# Side-chain replacements in a minibinder against ribosomal protein L15

The target was ribosomal protein L15 (RP-L18e, RPL18) from Nitrososphaerota, or possibly one domain of it.

Target sequence: MTFNDYQIESIKRVARKTHAKVWTNIVKKLEHDHEINVGNLSRVTKTGDVIAVPGKVLGAGVIEHSITIGAVSFSETAKVKIKNAGGTVMLIEKLVETNPDGKGVKIFVG

Starting binder sequence: DPYTIMIGVSLALFEIDNFLDNIIYNPKSSEEDKALARRLKKIVARARKLAFEEYKRAVAEEERRNQ

Computed backbone of the complex, before any changes:
């Protein structure tokens, strides 16, 4: 068992305890690897958005508005850029705990 | 159970790592504070690795009990 296998299983366990479509969709997306750069996130999000990425967030590009984002993992550069724009980063498990009904959560895969 | 415990540990370690990054990448932090934060970040990385090894043992043990 790799750490990535653990992360995926951990997310599935937390998500399956909800009955929300957003978290069911996250579980389906975890069947494939996803990567998205902060530049891509910047183009598809706006200030105050709550985002779930069923994959890794990478640091290429620029983001200058604040988002709240949960992902499987983040590069160090991505974390720094998102936080410098006033945003908040977390693991998906935490986002599920604080938003169990999935209301207002947007899913991006890249 | 081991899954619930490890979720909590992983979330806590992620937040500690974030806090240390806030110190390291803040240009107003003193060089002494940045150096301490870098050392503590290495401790967090090691703790995450060790916790994952303990988790793997706990999961394997639970799987044997459920066979």
């Amino acid at each position: 068992m790799t750490f990535n296998d653990y992360q995926i299983e951990s997310i599935k366990r937390v998500a399956r305890k909800t009955h929300a479509k957003v978290w069911t969709n996250i579980v389906k997306k975890l069947e494939h690897d996803h990567e998205i750069n902060v530049g891509n996130l910047s183009r598809v999000t706006k200030t105050g958005d709550v985002i779930a990425v069923p994959g890794k967030v990478l640091g290429a590009g620029v983001i200058e508005h604040s988002i709240t984002i949960g992902a499987v993992s983040f590069s160090e550069t991505a974390k720094v850029k998102i936080k410098n724009a006033g945003g908040t980063v977390m693991l998906i498990e935490k986002l599920v705990e604080t938003n169990p009904d999935g209301k207002g959560v947007k899913i991006f895969v890249g | 159970d081991p899954y619930t415990i490890m979720i909590g540990v992983s979330l806590a370690l992620f937040e500690i790592d974030n806090f240390l990054d806030n110190i390291i990448y803040n240009p107003k932090s003193s060089e002494e504070d940045k150096a301490l934060a870098r050392r503590l970040k290495k401790i967090v990385a090691r703790a995450r690795k060790l916790a994952f090894e303990e988790y793997k043992r706990a999961v394997a043990e639970e799987e044997r009990r459920n066979q």

All structures and binding outcomes were computed rather than measured, and these predictions may be mistaken.

## Trial 1. Asp21 to Leu and Tyr55 to Ile

The starting binder, the first incumbent, received two replacements: Asp21 to Leu and Tyr55 to Ile. Asp21, on its first helix, had formed a salt bridge with target Lys79 while lying near the like-charged Glu76. Tyr55, on its second helix, had rested against target Met1 and Tyr6.

The variant was superior by the score and became the incumbent. Leu21 lay against target Glu76, Lys79 and Val80, while Ile55 kept only Tyr6. Relief of charge repulsion may have helped, but neither replacement could be credited alone.

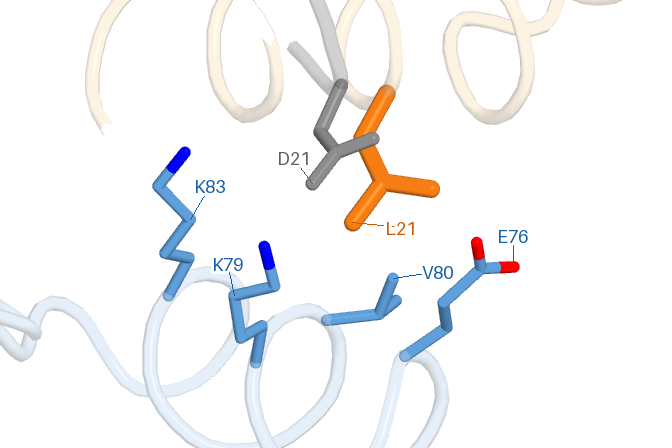
Binder Asp21 to Leu, with the old side chain in gray, the new one in orange, and target Glu76, Lys79, Val80 and Lys83 in blue. These views use one predicted model apiece and draw its polar contacts as dashes; the discussion ignores those that don't recur across predictions.

## Trial 2. Phe14 to Leu and Phe52 to Tyr

This trial changed binder Phe14 to Leu and Phe52 to Tyr. From the first helix, Phe14 had occupied a largely hydrophobic patch formed by target Phe74, Lys79, Val89, Met90 and Leu91. From the second, Phe52 had touched target Phe3.

By the score, the pair was far inferior to the incumbent. The binder could not be placed reliably on the target, so no new contacts could be assigned. A smaller side chain in the patch, an added hydroxyl at position 52, or their combination may have been responsible.

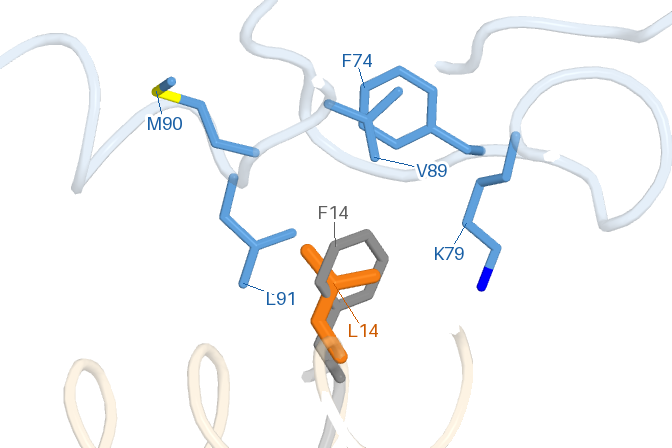
Binder Phe14 to Leu among target Phe74, Lys79, Val89, Met90 and Leu91.

## Trial 3. Ile7 to Val and Leu11 to Arg

The binder's first helix took the replacements Ile7 to Val and Leu11 to Arg. Ile7 had contacted target Tyr6, Ser10 and Glu93, and Leu11 had met target Leu91, Glu93 and Lys94.

The result was inferior by the score, and the incumbent stood. Val7 reached only target Tyr6, while Arg11 kept Lys94 and formed a salt bridge with Glu97. The new ion pair probably did not repay the packing lost at the two positions.

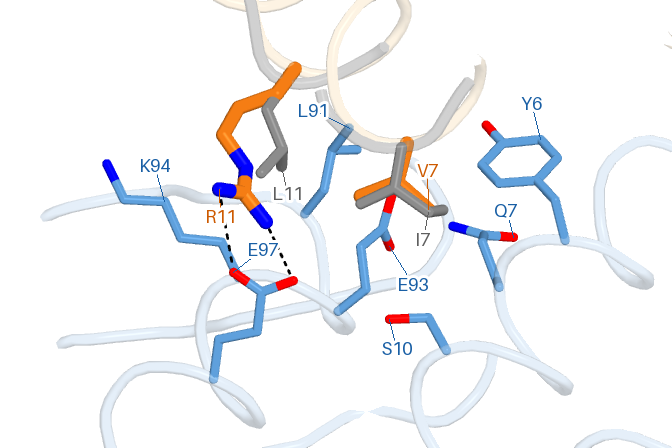
Binder Ile7 to Val and Leu11 to Arg, with target Tyr6, Ser10, Leu91, Glu93, Lys94 and Glu97.

## Trial 4. Ile55 to Phe

A single replacement, Ile55 to Phe, altered a binder residue whose only partner had been target Tyr6.

This design proved far superior by the score and was carried forward. Phe55 covered both Met1 and Tyr6 of the target, and Tyr6 gained hydrogen bonds to binder Ser10 and the backbone at Met6 and Ile7. The broad ring probably fitted this surface better than branched isoleucine and helped seat Tyr6 against the first helix. The original tyrosine had reached the same partners, but was never compared with phenylalanine in isolation.

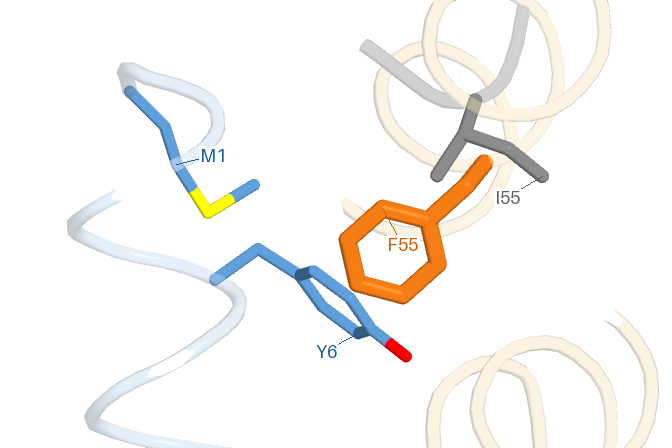
Binder Ile55 to Phe beside target Met1 and Tyr6.

## Trial 5. Ile7 to His and Arg48 to Phe

Binder Ile7 to His was combined with Arg48 to Phe. Ile7 had leaned on target Ser10 and Glu93, with a backbone hydrogen bond to Tyr6; Arg48, on the second helix, had touched target Phe3.

The incumbent was retained, as the variant was inferior by the score. His7 gave up target Ser10 and hydrogen-bonded to Glu97, while Phe48 simply kept the Phe3 contact. A polar ring may have suited position 7 less well than an aliphatic chain, although the two effects were not separated.

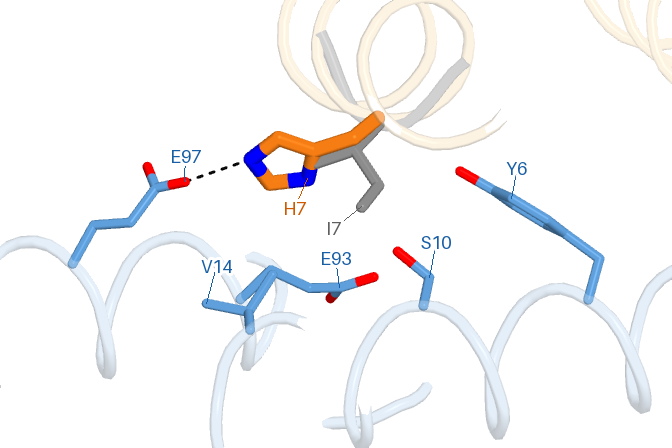
Binder Ile7 to His with target Tyr6, Ser10, Val14, Glu93 and Glu97.

## Trial 6. Phe14 to Val and Leu21 to Glu

Next came binder Phe14 to Val and Leu21 to Glu. Phe14 had filled the patch between target Phe74, Lys79 and the strand from Val89 to Leu91, and Leu21 had lain on target Glu76, Lys79 and Val80.

The variant was far inferior by the score and was dropped. No dependable binding arrangement emerged. Valine was plausibly too short for the patch, and glutamate may have been repelled by target Glu76, but there were no contacts to confirm either idea.

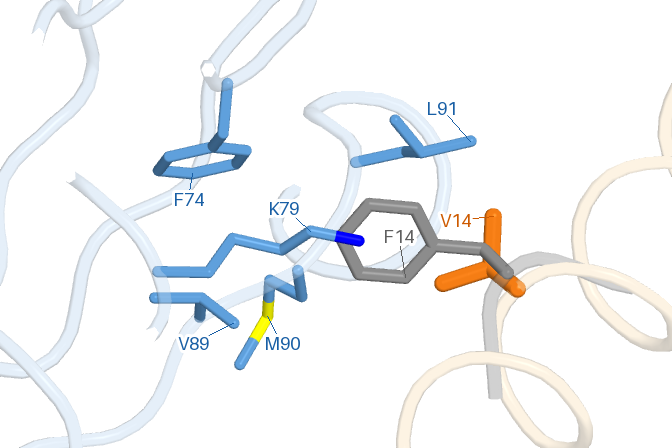
Binder Phe14 to Val, laid onto the earlier design's pose, with target Phe74, Lys79, Val89, Met90 and Leu91.

## Trial 7. Tyr3 to Asp

Near the start of the binder's first helix, Tyr3 was changed to Asp. Its ring had stretched along Tyr6, Glu9 and Arg13 of a target helix.

This replacement alone made the design far inferior by the score. Asp3 touched only target Arg13, without a salt bridge, and the backbone hydrogen bonds from binder Met6 and Ile7 to target Tyr6 disappeared. The large ring had apparently braced this end of the interface in a way that a short acid could not.

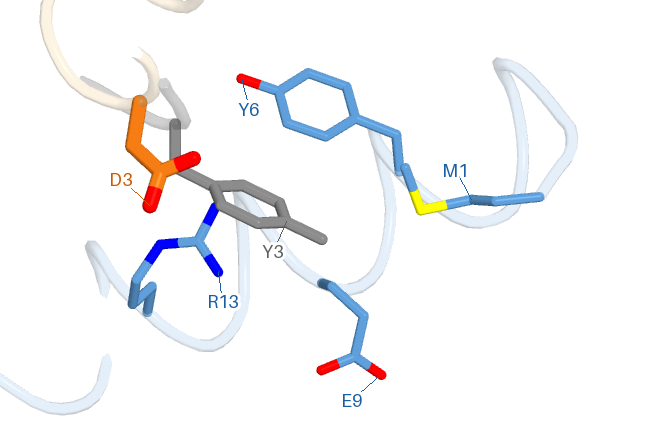
Binder Tyr3 to Asp near target Met1, Tyr6, Glu9 and Arg13.

## Trial 8. Asp17 to Glu

The replacement Asp17 to Glu lengthened an acid on the binder's first helix that had formed a salt bridge with target Lys79.

Variant and incumbent were about level by the score, so Asp17 stayed. Glu17 made the same bridge, with small gains and losses of contact elsewhere. The flexible lysine could presumably accommodate either length.

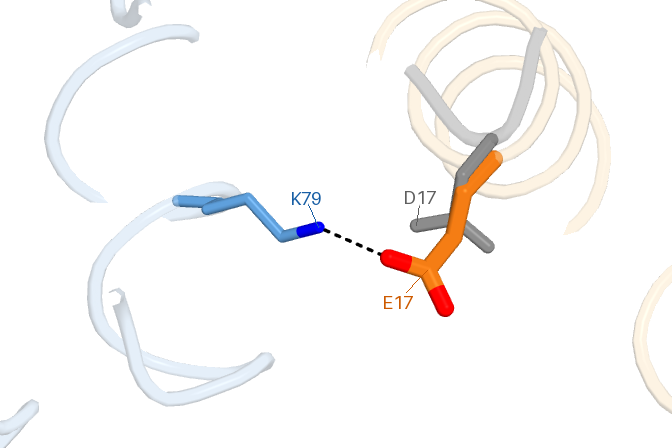
Binder Asp17 to Glu beside target Lys79.

## Trial 9. Leu11 to Gln and Asn18 to Val

This trial paired Leu11 to Gln with Asn18 to Val on the binder's first helix. Leu11 had contacted target Leu91 and Lys94, whereas Asn18 had only grazed target Lys79, Lys83 and Val89.

The pair was superior by the score, and both replacements entered the incumbent. Gln11 lay against target Met90 and Lys94 and hydrogen-bonded to the backbone of Leu91. Val18 settled onto the residues that asparagine had grazed. The gain may have come from satisfying a backbone group on the target strand, from closer nonpolar packing, or from both.

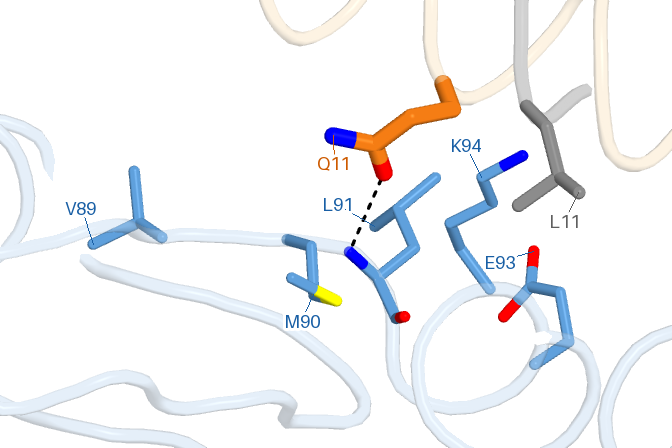
Binder Leu11 to Gln with target Val89, Met90, Leu91, Glu93 and Lys94.

## Trial 10. Ile7 to Thr and Tyr25 to Gln

Binder Ile7 to Thr was tested with Tyr25 to Gln. Ile7 had sat among target Tyr6, Glu93, Lys94 and Glu97. Tyr25, late in the first helix, had covered target Glu76, Thr77 and Val80 and hydrogen-bonded to Glu76.

By the score, the design was inferior. Thr7 added a hydrogen bond to target Tyr6 but lost Glu97, and Gln25 retained only Val80. Reduced surface coverage at either position could have explained the decline.

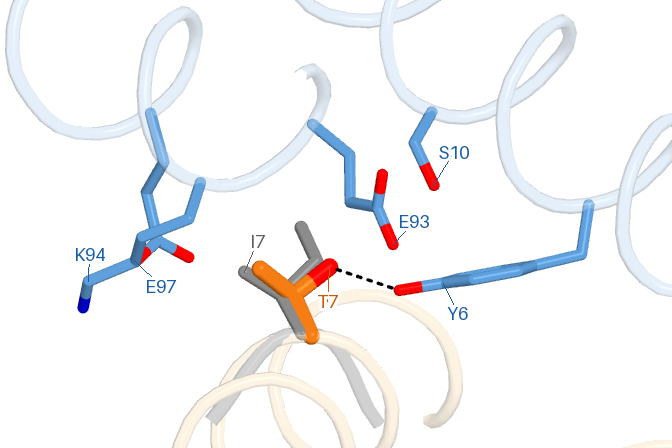
Binder Ile7 to Thr among target Tyr6, Ser10, Glu93, Lys94 and Glu97.

## Trial 11. Leu21 to Asp

Binder Leu21 to Asp restored the starting residue at a position that had been touching target Glu76 and Lys79.

The score was essentially unchanged, and leucine was kept. Asp21 still touched Glu76 and recovered its salt bridge with Lys79, while binder Lys41 came near that like-charged lysine. Attraction and repulsion may have roughly cancelled. This also cautioned against attributing the gain in Trial 1 to Leu21 alone.

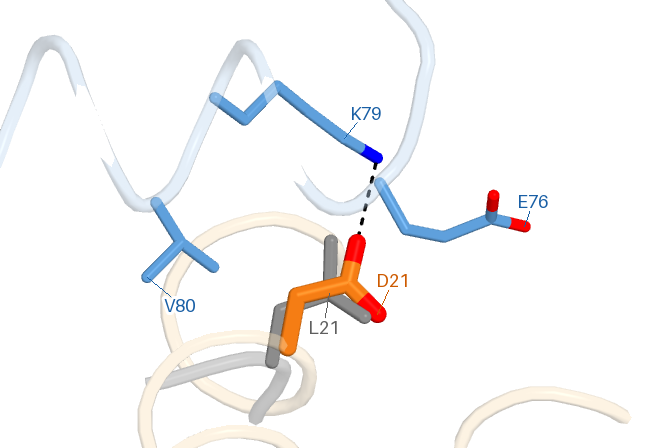
Binder Leu21 to Asp beside target Glu76, Lys79 and Val80.

## Trial 12. Phe52 to Asp

On the binder's second helix, Phe52 was changed to Asp. In the incumbent, its ring had spanned target Met1, Thr2, Phe3 and Tyr6.

The replacement was inferior by the score and was not adopted. Asp52 merely brushed target Phe3. A short, charged side chain was probably a poor match for the largely nonpolar surface at the target's amino terminus.

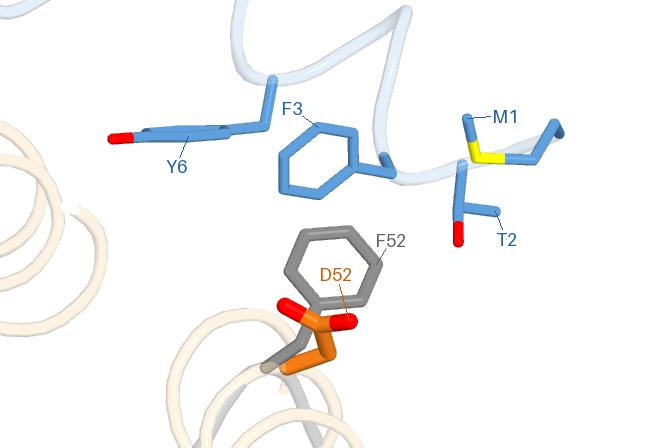
Binder Phe52 to Asp with target Met1, Thr2, Phe3 and Tyr6.

## Trial 13. Tyr3 to Ile and Phe52 to Ile

Two binder aromatics were replaced together, Tyr3 to Ile and Phe52 to Ile. Tyr3 had lain along target Tyr6, Glu9, Ser10 and Arg13, and Phe52 across target Met1, Thr2, Phe3 and Tyr6.

The incumbent remained superior by the score. Ile3 kept only target Ser10 and Arg13, and Ile52 touched only Asn4, so neither reached Tyr6. Hydrophobicity without the breadth of a ring seemed insufficient at one or both sites.

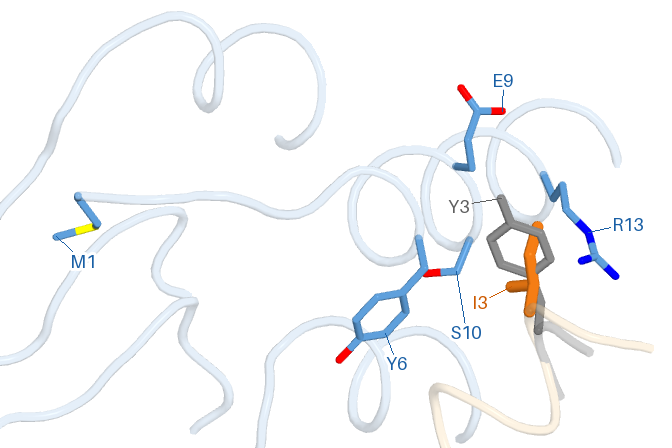
Binder Tyr3 to Ile near target Tyr6, Glu9, Ser10 and Arg13.

## Trial 14. Phe14 to Leu and Val18 to Gln

Binder Phe14 to Leu was tried again, now with Val18 to Gln. Phe14 had contacted target Phe74, Lys79 and the strand from Val89 to Leu91; Val18 had met target Lys79, Lys83 and Val89.

The variant was comparable by the score and did not displace the incumbent. Leu14 lost only target Phe74. Gln18 kept Lys83 and Val89 and hydrogen-bonded to the backbone of Lys79, while binder Gln11 gained a bond to the backbone of target Val89. These bonds may have offset the smaller side chain. Alternatively, leucine was adequate, and the decline in Trial 2 owed more to Tyr52 or to that earlier background.

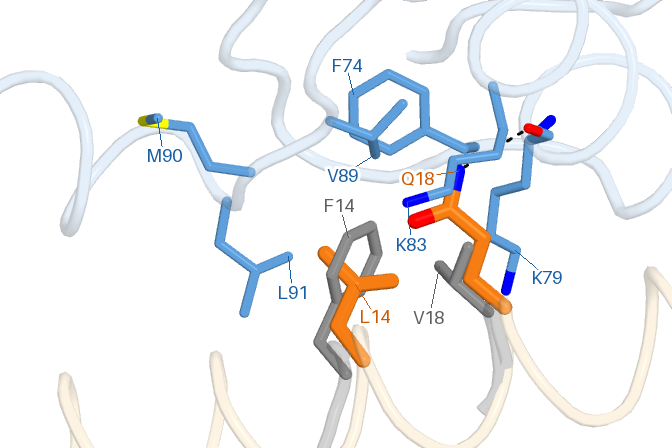
Binder Phe14 to Leu and Val18 to Gln, with target Phe74, Lys79, Lys83, Val89, Met90 and Leu91.

## Trial 15. Ile7 to Asp and Asn22 to Asp

The replacements Ile7 to Asp and Asn22 to Asp added two acids to the binder's first helix. Ile7 had contacted target Tyr6, Glu93, Lys94 and Glu97, while Asn22 had only skimmed target Val80, Lys83 and Asn84.

This combination was inferior by the score. Asp22 formed a salt bridge with target Lys83, and Asp7 hydrogen-bonded to target Tyr6 and Ser10 but sat close to Glu93. That repulsion and the loss of isoleucine's packing likely outweighed the new polar contacts.

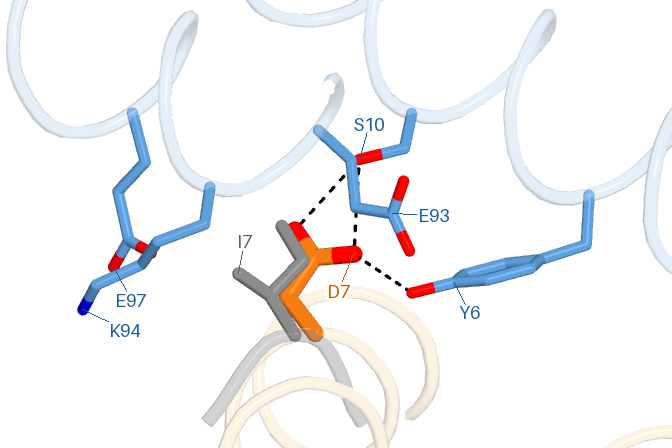
Binder Ile7 to Asp with target Tyr6, Ser10, Glu93, Lys94 and Glu97.

## Trial 16. Thr4 to Asp and Ile7 to His

Binder Thr4 to Asp accompanied Ile7 to His, one helical turn away. Thr4 had scarcely reached target Glu97, which Ile7 had touched along with Tyr6, Glu93 and Lys94.

Inferior by the score, the variant was set aside. His7 made extensive contact, including hydrogen bonds to target Ser10 and Glu97, but Asp4 placed a negative charge beside Glu97. Repulsion may have contributed, as may the cost of partly burying histidine, a feature shared with Trial 5.

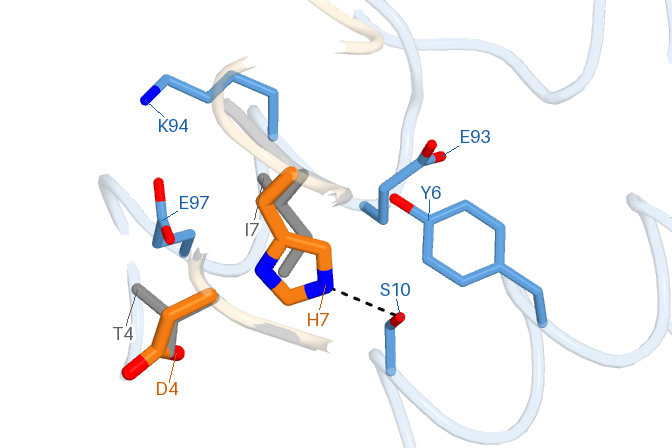
Binder Ile7 to His and Thr4 to Asp, with target Tyr6, Ser10, Glu93, Lys94 and Glu97.

## Trial 17. Asn22 to Ser

Binder Asn22 to Ser shortened a side chain that had made only glancing contact with target Val80, Lys83 and Asn84.

By the score, the two designs were roughly equivalent, and Asn22 remained. Ser22 had no persistent partner on the target, suggesting that neither residue contributed much at this edge of the interface.

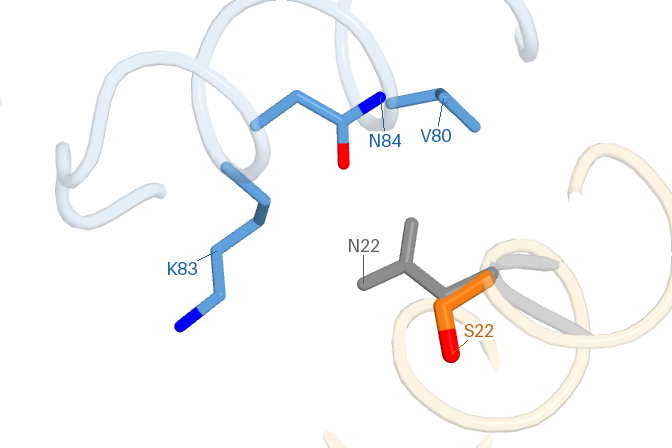
Binder Asn22 to Ser near target Val80, Lys83 and Asn84.

## Trial 18. Ser10 to Lys and Phe52 to Ile

Binder Ser10 to Lys, on the first helix, was combined with Phe52 to Ile. The serine had lightly touched target Phe3, Tyr6, Leu91 and Glu93, and Phe52 had covered target Met1, Thr2, Phe3 and Tyr6.

The outcome was inferior by the score. Lys10 lay on target Leu91 and formed a salt bridge with Glu93, but Ile52 kept only Phe3. Binder Ile7 also lost target Tyr6, and Phe55 lost Met1. The missing ring, or crowding by lysine, may have loosened this region.

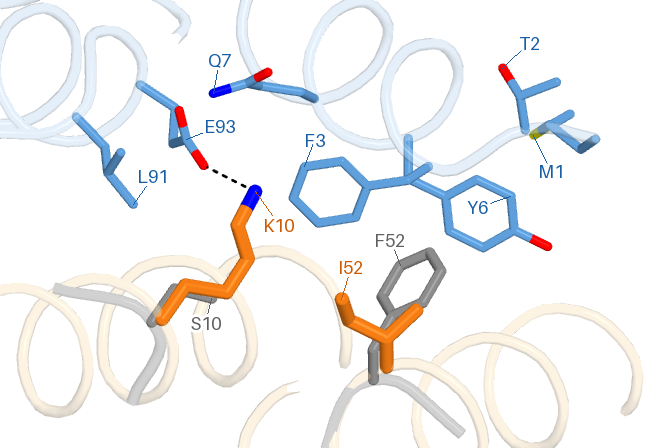
Binder Ser10 to Lys and Phe52 to Ile, with target Met1, Thr2, Phe3, Tyr6, Leu91 and Glu93.

## The best design and what the predictions favored

The best design in the series was that of Trial 9, which differed from the start by Leu11 to Gln, Asn18 to Val, Asp21 to Leu and Tyr55 to Phe. It was far superior to the start by the score, and its interface was predicted with confidence.

Final binder sequence: DPYTIMIGVSQALFEIDVFLLNIIYNPKSSEEDKALARRLKKIVARARKLAFEEFKRAVAEEERRNQ

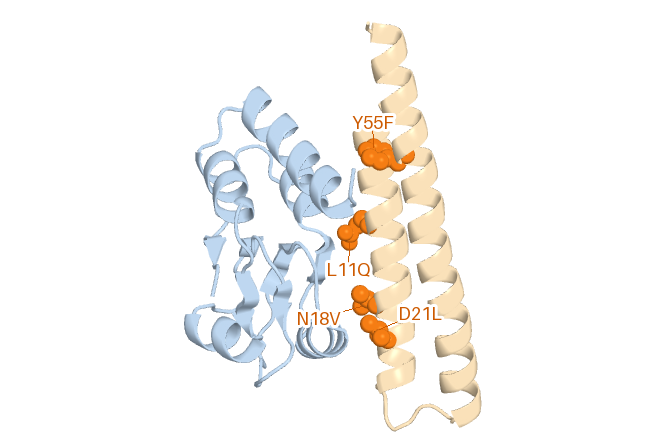
The whole final complex, with the target in pale blue, the binder in pale orange and the side chains that differ from the start as orange spheres.

The predictions favored a binder that surrounded target Tyr6 and the nearby amino terminus with aromatic rings: Tyr3, Phe52 and Phe55, each supported by a single-replacement trial. They also favored isoleucine at binder position 7, where every smaller or more polar alternative was inferior, though always in company with another replacement.

Against the target strand from Val89 to Leu91, the preferred binder offered a large hydrophobic residue at position 14 (phenylalanine, with leucine tolerated in one setting), flanked by Gln11 for a backbone hydrogen bond and Val18 for packing. Either acid at position 17 paired with target Lys79, while binder Tyr25 and Lys41 engaged target Glu76. Position 21 accepted leucine or aspartate, and position 22 asparagine or serine.

The predictions disfavored aspartate in place of the rings at binder positions 3 and 52, and variants with acids at positions 4 or 7, near target Glu97 and Glu93. Designs that gained a salt bridge while giving up nonpolar packing generally had weaker predicted binding.